The target, the RhuM protein from Prevotellaceae, has the sequence: MKRNIIKVSDYSVTLTGNNIWMTYWEIAEAFNVIPASVNRTIKRMFKENVFSECEHSKYIRLSNGNHAYVYSLDVVIAISFKYRTHYTDMFRKWLTDKVKEQHPPVFISFQTKDLYGC

The starting design, a 66-residue minibinder, has the sequence: SSKSLSEIIIAAFYAVLEKMKEGKLSKKVVEEILEEYMEKYNLSKKQFEFLLELVADFVAFVKENQ

Predicted starting complex, target first:
């Protein structure tokens, strides 16, 4: 599966493309959070039905040959608000700037990925 | 029309920022916005509660960085 990830530096947020799907440790690395903590929080959100598993997670083969779950941008955004680190602050600022650049007409024309149930 | 949860999050953030700019944001206004979204997008109670918490965190972040 071709997928992209988010990386956060001291100066910028970088996306490798528009199809964001990240493992829990990739999310943890981006935000400088303990990977086990991120994994537990993600699993809790799915258990509580905040996220539909088929819409927001995939089980894929990674480039190194191992298999793992990857999670949607929605999950990544949610995690960025659950933790307080320098890098989550950078990401939230970047997201706020992106939201401020939107206008109601542009938002209405925003392309949807809306597969109910998968 | 249906929207992904990330699109609904972004819509909620935009709506909240507009209310903040107008000086009209309150807890009640946030709840009204999200209640409208719950009906429009057929959100579950858990998704509503998640969005409410997320928007509150977003508002706190924005106020801290103004």
């Amino acid at each position: 599966m071709k997928r992209n990830i988010i990386k956060v530096s001291d100066y910028s947020v970088t996306l490798t493309g528009n199809n964001i799907w990240m493992t829990y440790w990739e999310i943890a690395e981006a935000f400088n959070v303990i990977p086990a903590s991120v994994n537990r929080t993600i699993k809790r959100m799915f258990k509580e039905n905040v996220f539909s598993e088929c819409e927001h997670s995939k089980y894929i083969r990674l480039s190194n040959g191992n298999h793992a779950y990857v999670y949607s941008l929605d999950v990544v955004i949610a995690i960025s608000f659950k933790y307080r680190t320098h890098y989550t602050d950078m990401f939230r600022k970047w997201l706020t700037d992106k939201v401020k650049e939107q206008h109601p007409p542009v938002f209405i024309s925003f392309q949807t990925k809306d597969l109910y149930g998968c | 029309s249906s929207k992904s949860l990330s699109e609904i999050i972004i819509a909620a953030f935009y709506a909240v920022l507009e209310k903040m700019k107008e000086g009209k944001l309150s807890k009640k206004v946030v709840e009204e916005i999200l209640e409208e979204y719950m009906e429009k997008y057929n959100l579950s109670k858990k998704q509503f509660e998640f969005l409410l918490e997320l928007v509150a965190d977003f508002v706190a972040f924005v106020k801290e960085n103004q």

The binder lays its first and third helices across a largely helical site. Helix 1 meets target D74 and a hydrophobic surface formed by F81, L95 and V99. Helix 3 runs from the target loop bearing V50 and F51, past F81, to the basic residues K82, R84, R92 and K93. All structures and outcomes here are computed predictions, and real binding may differ. Each mutant is made from, and compared with, the best design so far, called the reference.

## Mutant 1: K46S and Q47N

Both replacements lie in binder helix 3, where K46 only grazes target E48, N49 and V50, and Q47 has no lasting contact. Predicted binding goes up, and the mutant becomes the reference. S46 rests against target N49 and hydrogen-bonds to the E48 backbone, N47 brushes the same loop, and binder Y14 loses target H103. A short hydroxyl side chain may suit the exposed backbone, although neither replacement is tested alone.

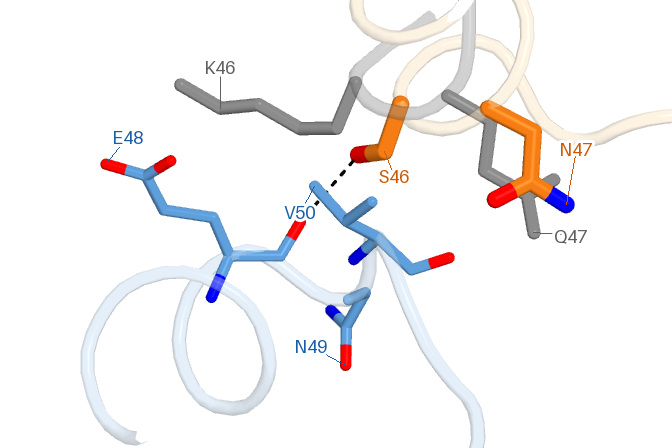
K46S and Q47N beside target E48, N49 and V50, with old side chains in gray, new ones in orange and target residues in blue. Throughout, dashed lines are the polar contacts of just the one model drawn; the text follows the consensus of the predictions, so the two can differ.

## Mutant 2: S6T and F13L

In helix 1, S6 hydrogen-bonds to target D74, and F13 lies against target F81 and V99. This variant is predicted to be a weaker binder than the reference and is dropped. It has no reliable placement on the target. Leucine may fill the hydrophobic surface less fully than phenylalanine, but the two effects cannot be separated.

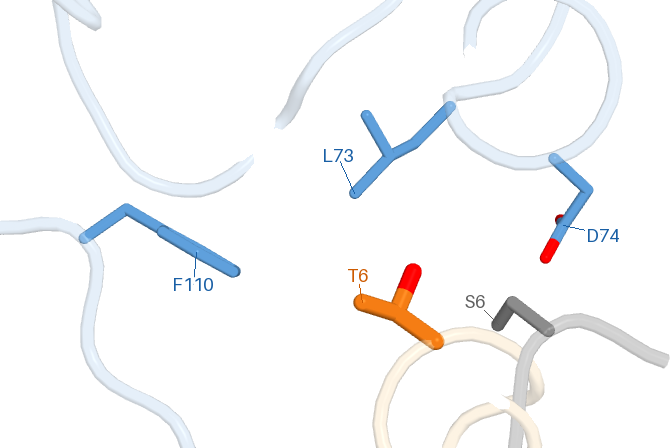
S6T with target L73, D74 and F110.

## Mutant 3: A11L and F50G

A11 in helix 1 has no steady partner, whereas F50 in helix 3 contacts target V50, F51 and A78. Versus the reference, the pair is expected to bind worse, and it is not kept. No dependable complex emerges. Glycine may destabilize helix 3, though the larger residue at position 11 could also be responsible.

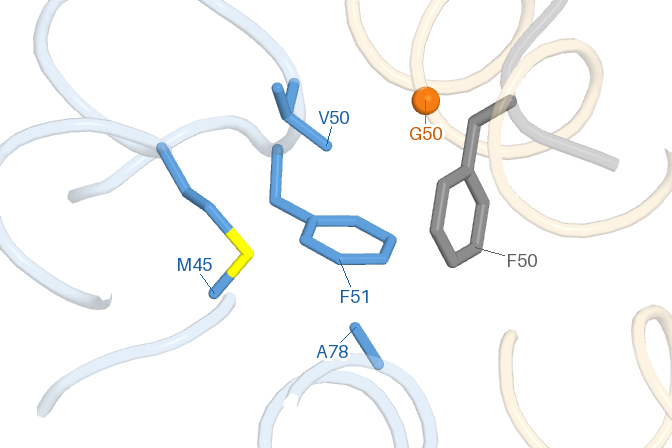
F50G with target M45, V50, F51 and A78.

## Mutant 4: K45D

K45, early in helix 3, makes no sustained contact with the target. There is reason to expect that K45D weakens binding, so lysine stays. The mutant's position is uncertain, and no lost contact explains the result. The charge reversal might be unfavorable near acidic target residues such as E48 and E55.

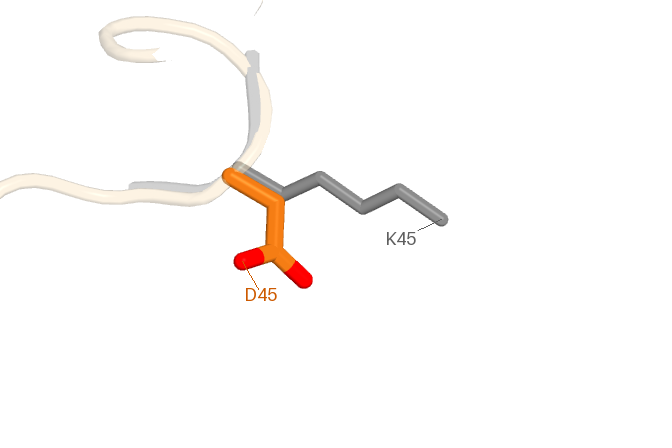
K45D, with no target residue close enough to be drawn.

## Mutant 5: F13M and F61Y

Binder F13 touches target F81 and V99, while F61, late in helix 3, leans on target R92 and K93. With both replacements, computed binding goes down and the reference stands. The binding geometry is unresolved. Loss of the aromatic ring at position 13 is a plausible cause, but this pair does not isolate it.

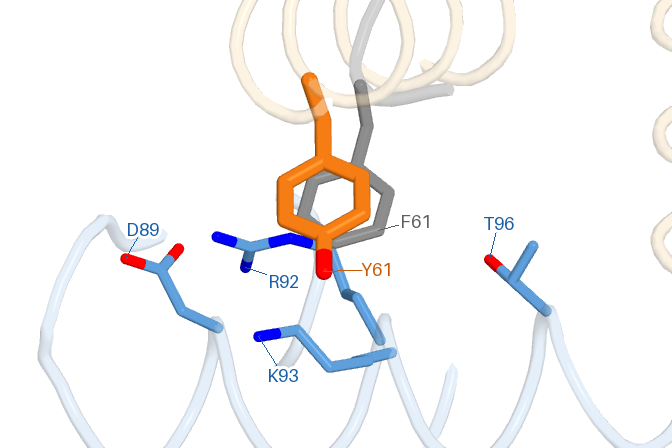
F61Y with target D89, R92, K93 and T96.

## Mutant 6: L5M

L5, near the start of helix 1, sits against target F51 and H56 in the reference. The L5M variant is modelled as a weaker binder and is set aside. It cannot be placed with confidence. Methionine is more flexible than leucine and may hold this edge of the interface less firmly.

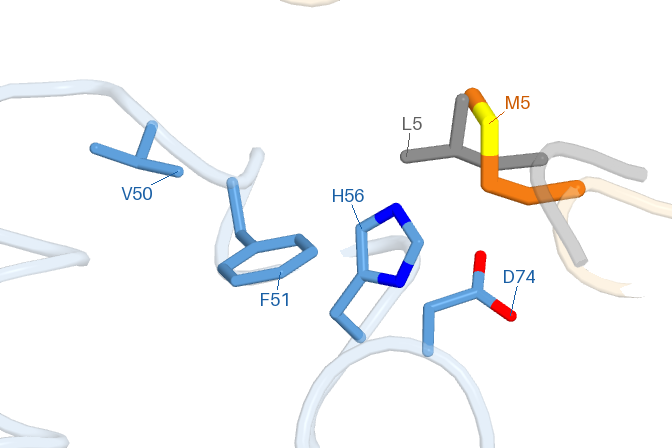
L5M with target V50, F51, H56 and D74.

## Mutant 7: S2H and E53M

Binder S2 lies in the N-terminal loop without a stable contact, and E53 in helix 3 forms a salt bridge with target K82. Versus the reference, the mutant is predicted to bind far better, and both replacements are carried forward.

H2 remains unengaged, while M53 settles against target M45 and F51. The binder shifts, bringing I9 to target D74 and forming hydrogen bonds from S44 to target E55 and from S46 to the target S52 backbone. Binder S6 loses its hydrogen bonds to D74, and L17 leaves target V99. Covering the hydrophobic patch probably outweighs the salt bridge, though a contribution from H2 is not excluded.

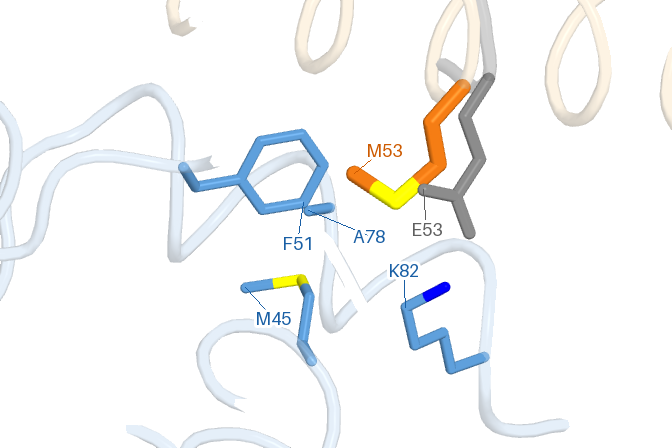
E53M with target M45, F51, A78 and K82, the old binder laid onto the new pose.

## Mutant 8: F61Y

Binder F61 now lies against target F81 and R92. There is reason to expect that F61Y alone strengthens binding, and it joins the reference. Y61 keeps both partners as the binder shifts again and its I10 loses target Q102. The contacts do not explain the gain, although a hydroxyl-bearing ring may suit this charged margin. The result casts suspicion on F13M in mutant 5, albeit on a different background.

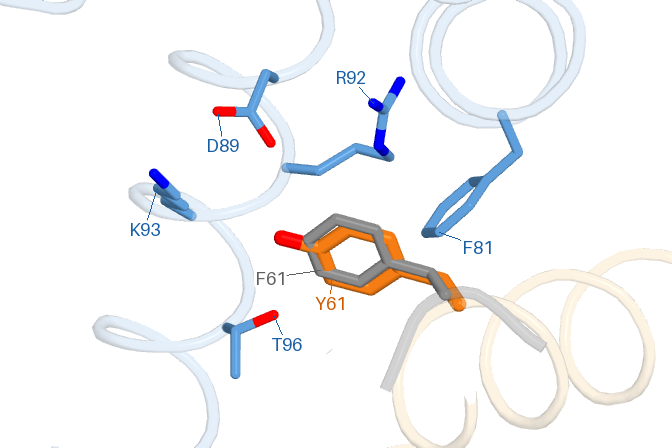
F61Y with target F81, D89, R92, K93 and T96.

## Mutant 9: K40G and M53W

K40 in helix 2 has no regular target contact, and M53 covers target M45 and F51. Predicted binding falls sharply with this pair, and neither replacement is retained. No convincing arrangement is found. Tryptophan may be too bulky for the patch, glycine may loosen helix 2, or both may apply.

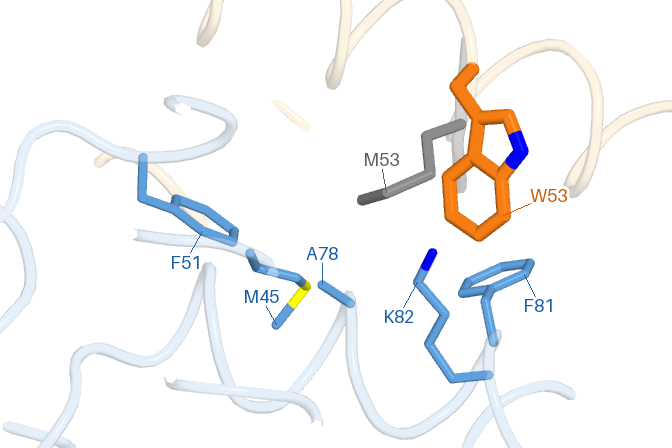
M53W with target M45, F51, A78, F81 and K82.

## Mutant 10: A11N

Binder A11 still has no persistent contact with the target. The A11N variant is expected to be a far weaker binder, so alanine remains. Its placement is unreliable, and contacts offer no explanation. Alanine may support helix 1 by being both small and helix-favoring, which would also fit the earlier result involving leucine.

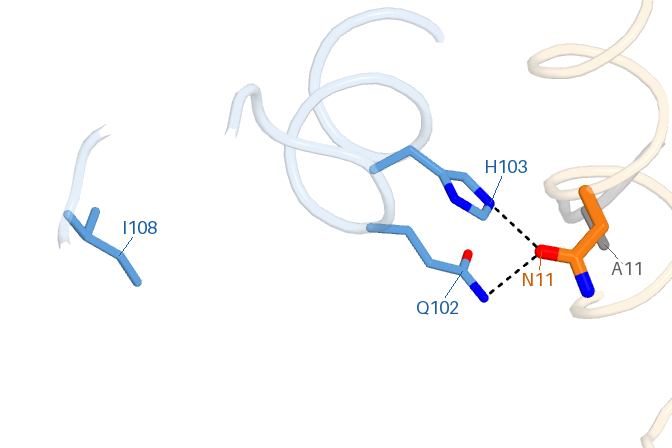
A11N with target Q102, H103 and I108.

## Mutant 11: F13L and S46M

Binder F13 contacts target F81, L95 and V99, while S46 touches target F51 and hydrogen-bonds to E55 and the S52 backbone. Versus the reference, the mutant is computed to bind far worse and is discarded. It yields no well-defined complex. Methionine lacks the serine hydroxyl and leucine lacks the aromatic ring, so either replacement could account for the loss.

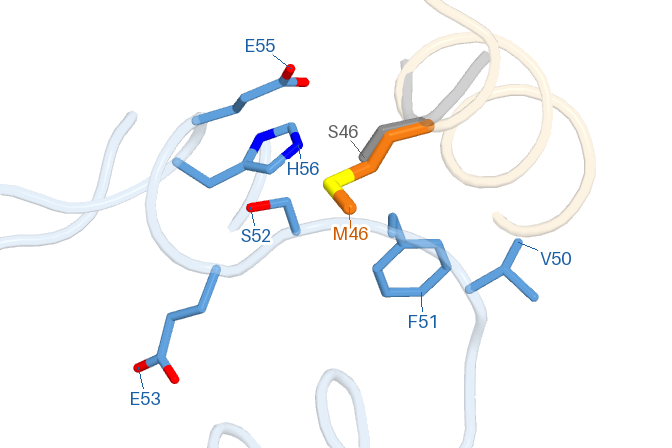
S46M laid onto the earlier design's pose, with target V50, F51, S52, E55 and H56.

## Mutant 12: F58V

F58 in helix 3 rests on target F81. There is reason to expect that F58V makes binding much weaker, and the reference is unchanged. The new contacts cannot be determined reliably. Valine is probably too short to cover F81, and its β-branched shape is also less suited to a helix.

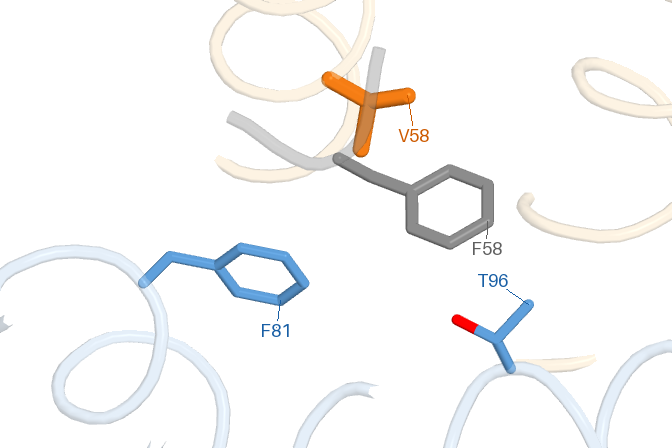
F58V laid onto the earlier design's pose, with target F81 and T96.

## Mutant 13: F50A

Binder F50 now reaches target M45, F46, F51, H56, D74, V75 and A78. With F50A, predicted binding stays about the same, and the reference keeps phenylalanine. The binder shifts so that A50 meets target V50 and F51, and M53 also reaches V50. Binder S46 gains a hydrogen bond to the target N49 backbone, and N47 replaces S44 in bonding to target E55. These adjustments may offset the missing ring.

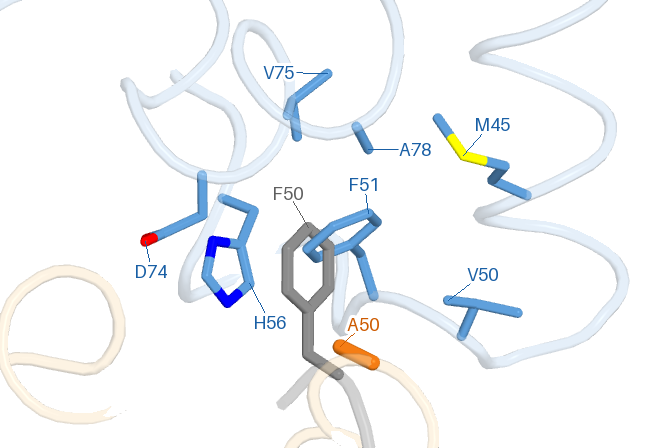
F50A with target M45, V50, F51, H56, D74, V75 and A78.

## Mutant 14: S6T

Binder S6 at this stage touches only target L73. The S6T variant is predicted to be a stronger binder and becomes the reference. In a shifted complex, T6 retains L73, reaches target I108, and hydrogen-bonds to target D74 through both backbone and side chain. Threonine seems to suit this mixed surface by supplying a hydroxyl and a methyl group together. The loss in mutant 2 may therefore reflect F13L or the earlier background.

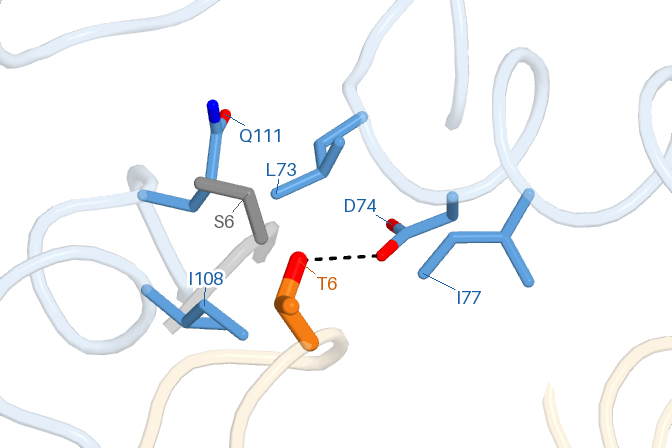
S6T with target L73, D74, I77, I108 and Q111.

## Mutant 15: L5V

Binder L5 now lies against target D74. Versus the reference, L5V is expected to bind far worse, so leucine is retained. V5 scarcely reaches D74, and binder T6 loses its backbone hydrogen bond to that residue, although F50 gains target A78. Together with L5M, this suggests that leucine's particular length and shape help seat the start of helix 1.

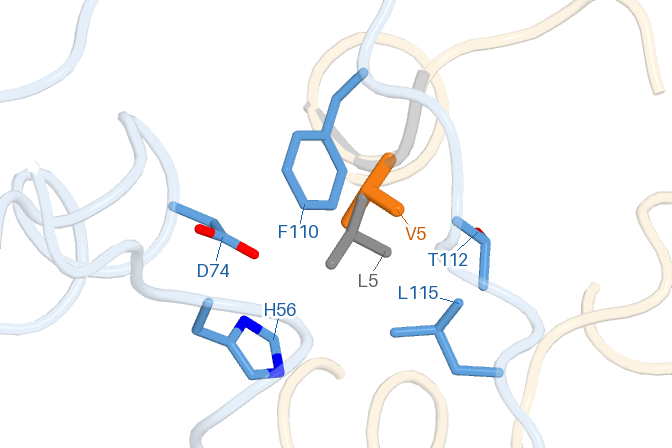
L5V with target H56, D74, F110, T112 and L115.

## Mutant 16: D57W

D57 in helix 3 touches target F81 and forms a salt bridge with K82. There is reason to expect that D57W greatly weakens binding, and it is not adopted. The mutant has no trustworthy position on the target. Tryptophan removes the charge pairing and probably crowds the residues around F81.

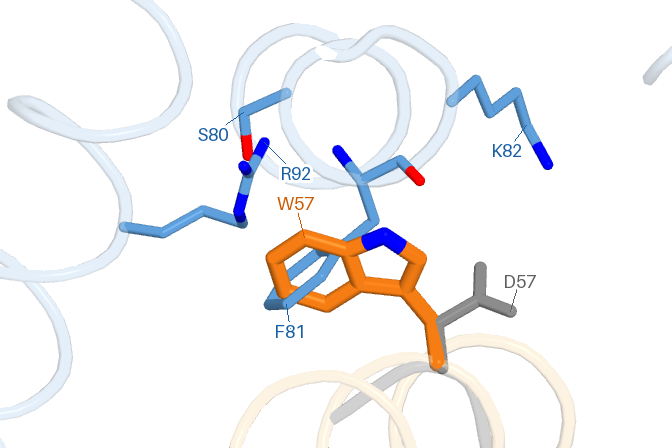
D57W laid onto the earlier design's pose, with target S80, F81, K82 and R92.

## Mutant 17: F50A

In the reference that now carries T6, binder F50 contacts target M45, F51, H56, D74 and V75. With F50A, modelled binding goes up, and the replacement is kept. A50 meets target V50 and F51, and binder L17 regains target V99. Binder S46 gains hydrogen bonds to the target N49 and V50 backbone but stops touching F51, and both S44 and S46 release target E55.

The smaller residue may let helix 3 fit the loop better. Since the same replacement is neutral in mutant 13, its benefit appears to depend on T6.

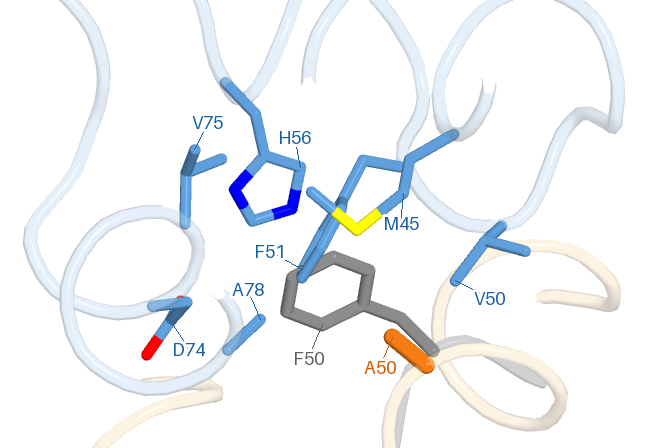
F50A with target M45, V50, F51, H56, D74, V75 and A78.

## Mutant 18: S1N

S1, at the binder's N-terminus, has no stable partner. The S1N variant is about equal to the reference in predicted binding, and serine stays. N1 also makes no lasting contact, consistent with a position outside the interface.

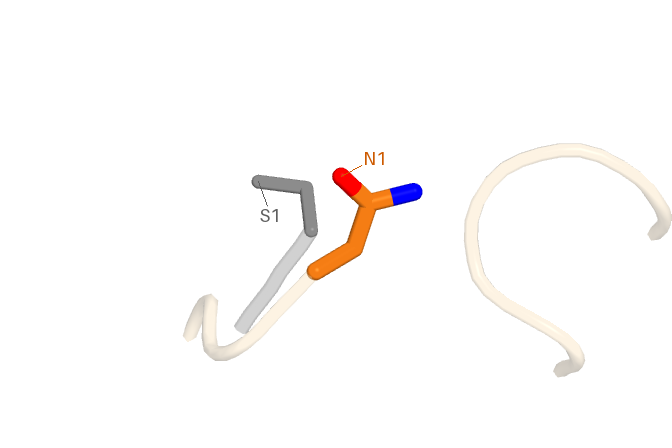
S1N, with no target residue close enough to be drawn.

## The resulting design and the target's preferences

The best design overall is mutant 17, which carries S2H, S6T, K46S, Q47N, F50A, E53M and F61Y. Its interface is modelled with confidence, and it is predicted to bind far better than the starting design.

Its sequence is: SHKSLTEIIIAAFYAVLEKMKEGKLSKKVVEEILEEYMEKYNLSKSNFEALLMLVADFVAYVKENQ

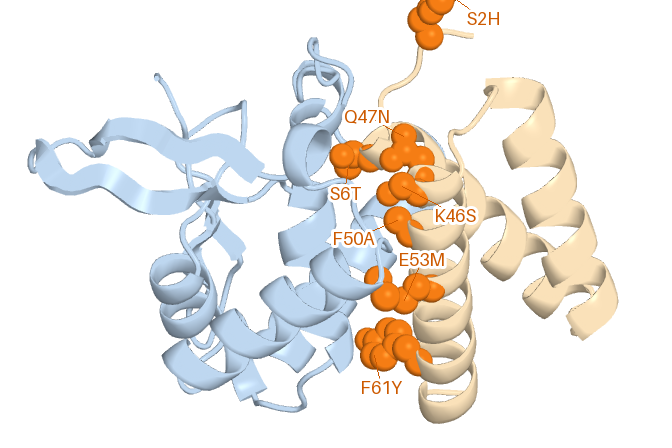
The final complex, with the target in pale blue, the binder in pale orange and side chains that differ from the start as orange spheres.

The predictions favor an aromatic cluster around target F81, supplied by binder F13, F58 and Y61, although F13 is only ever replaced alongside another residue. Binder I10, Y14 and L17 extend the hydrophobic cover over target V99, and L54 covers target I77 and A78. At the basic margin, binder D57 and E64 pair with target K82 and R84. Near target D74, the preferred residues are leucine at position 5 and threonine at position 6.

Along the target loop from N49 to S52, the predictions favor a small hydrogen-bond donor at binder position 46 and a flexible hydrophobic side chain at 53, both inferred from paired replacements, with alanine at 50 once T6 is present. They argue against shrinking positions 5 or 58, placing tryptophan at 57 and, less certainly, placing tryptophan at 53 or glycine within the helices. Helical positions without steady target contacts also call for care, since A11N and K45D each lower predicted binding.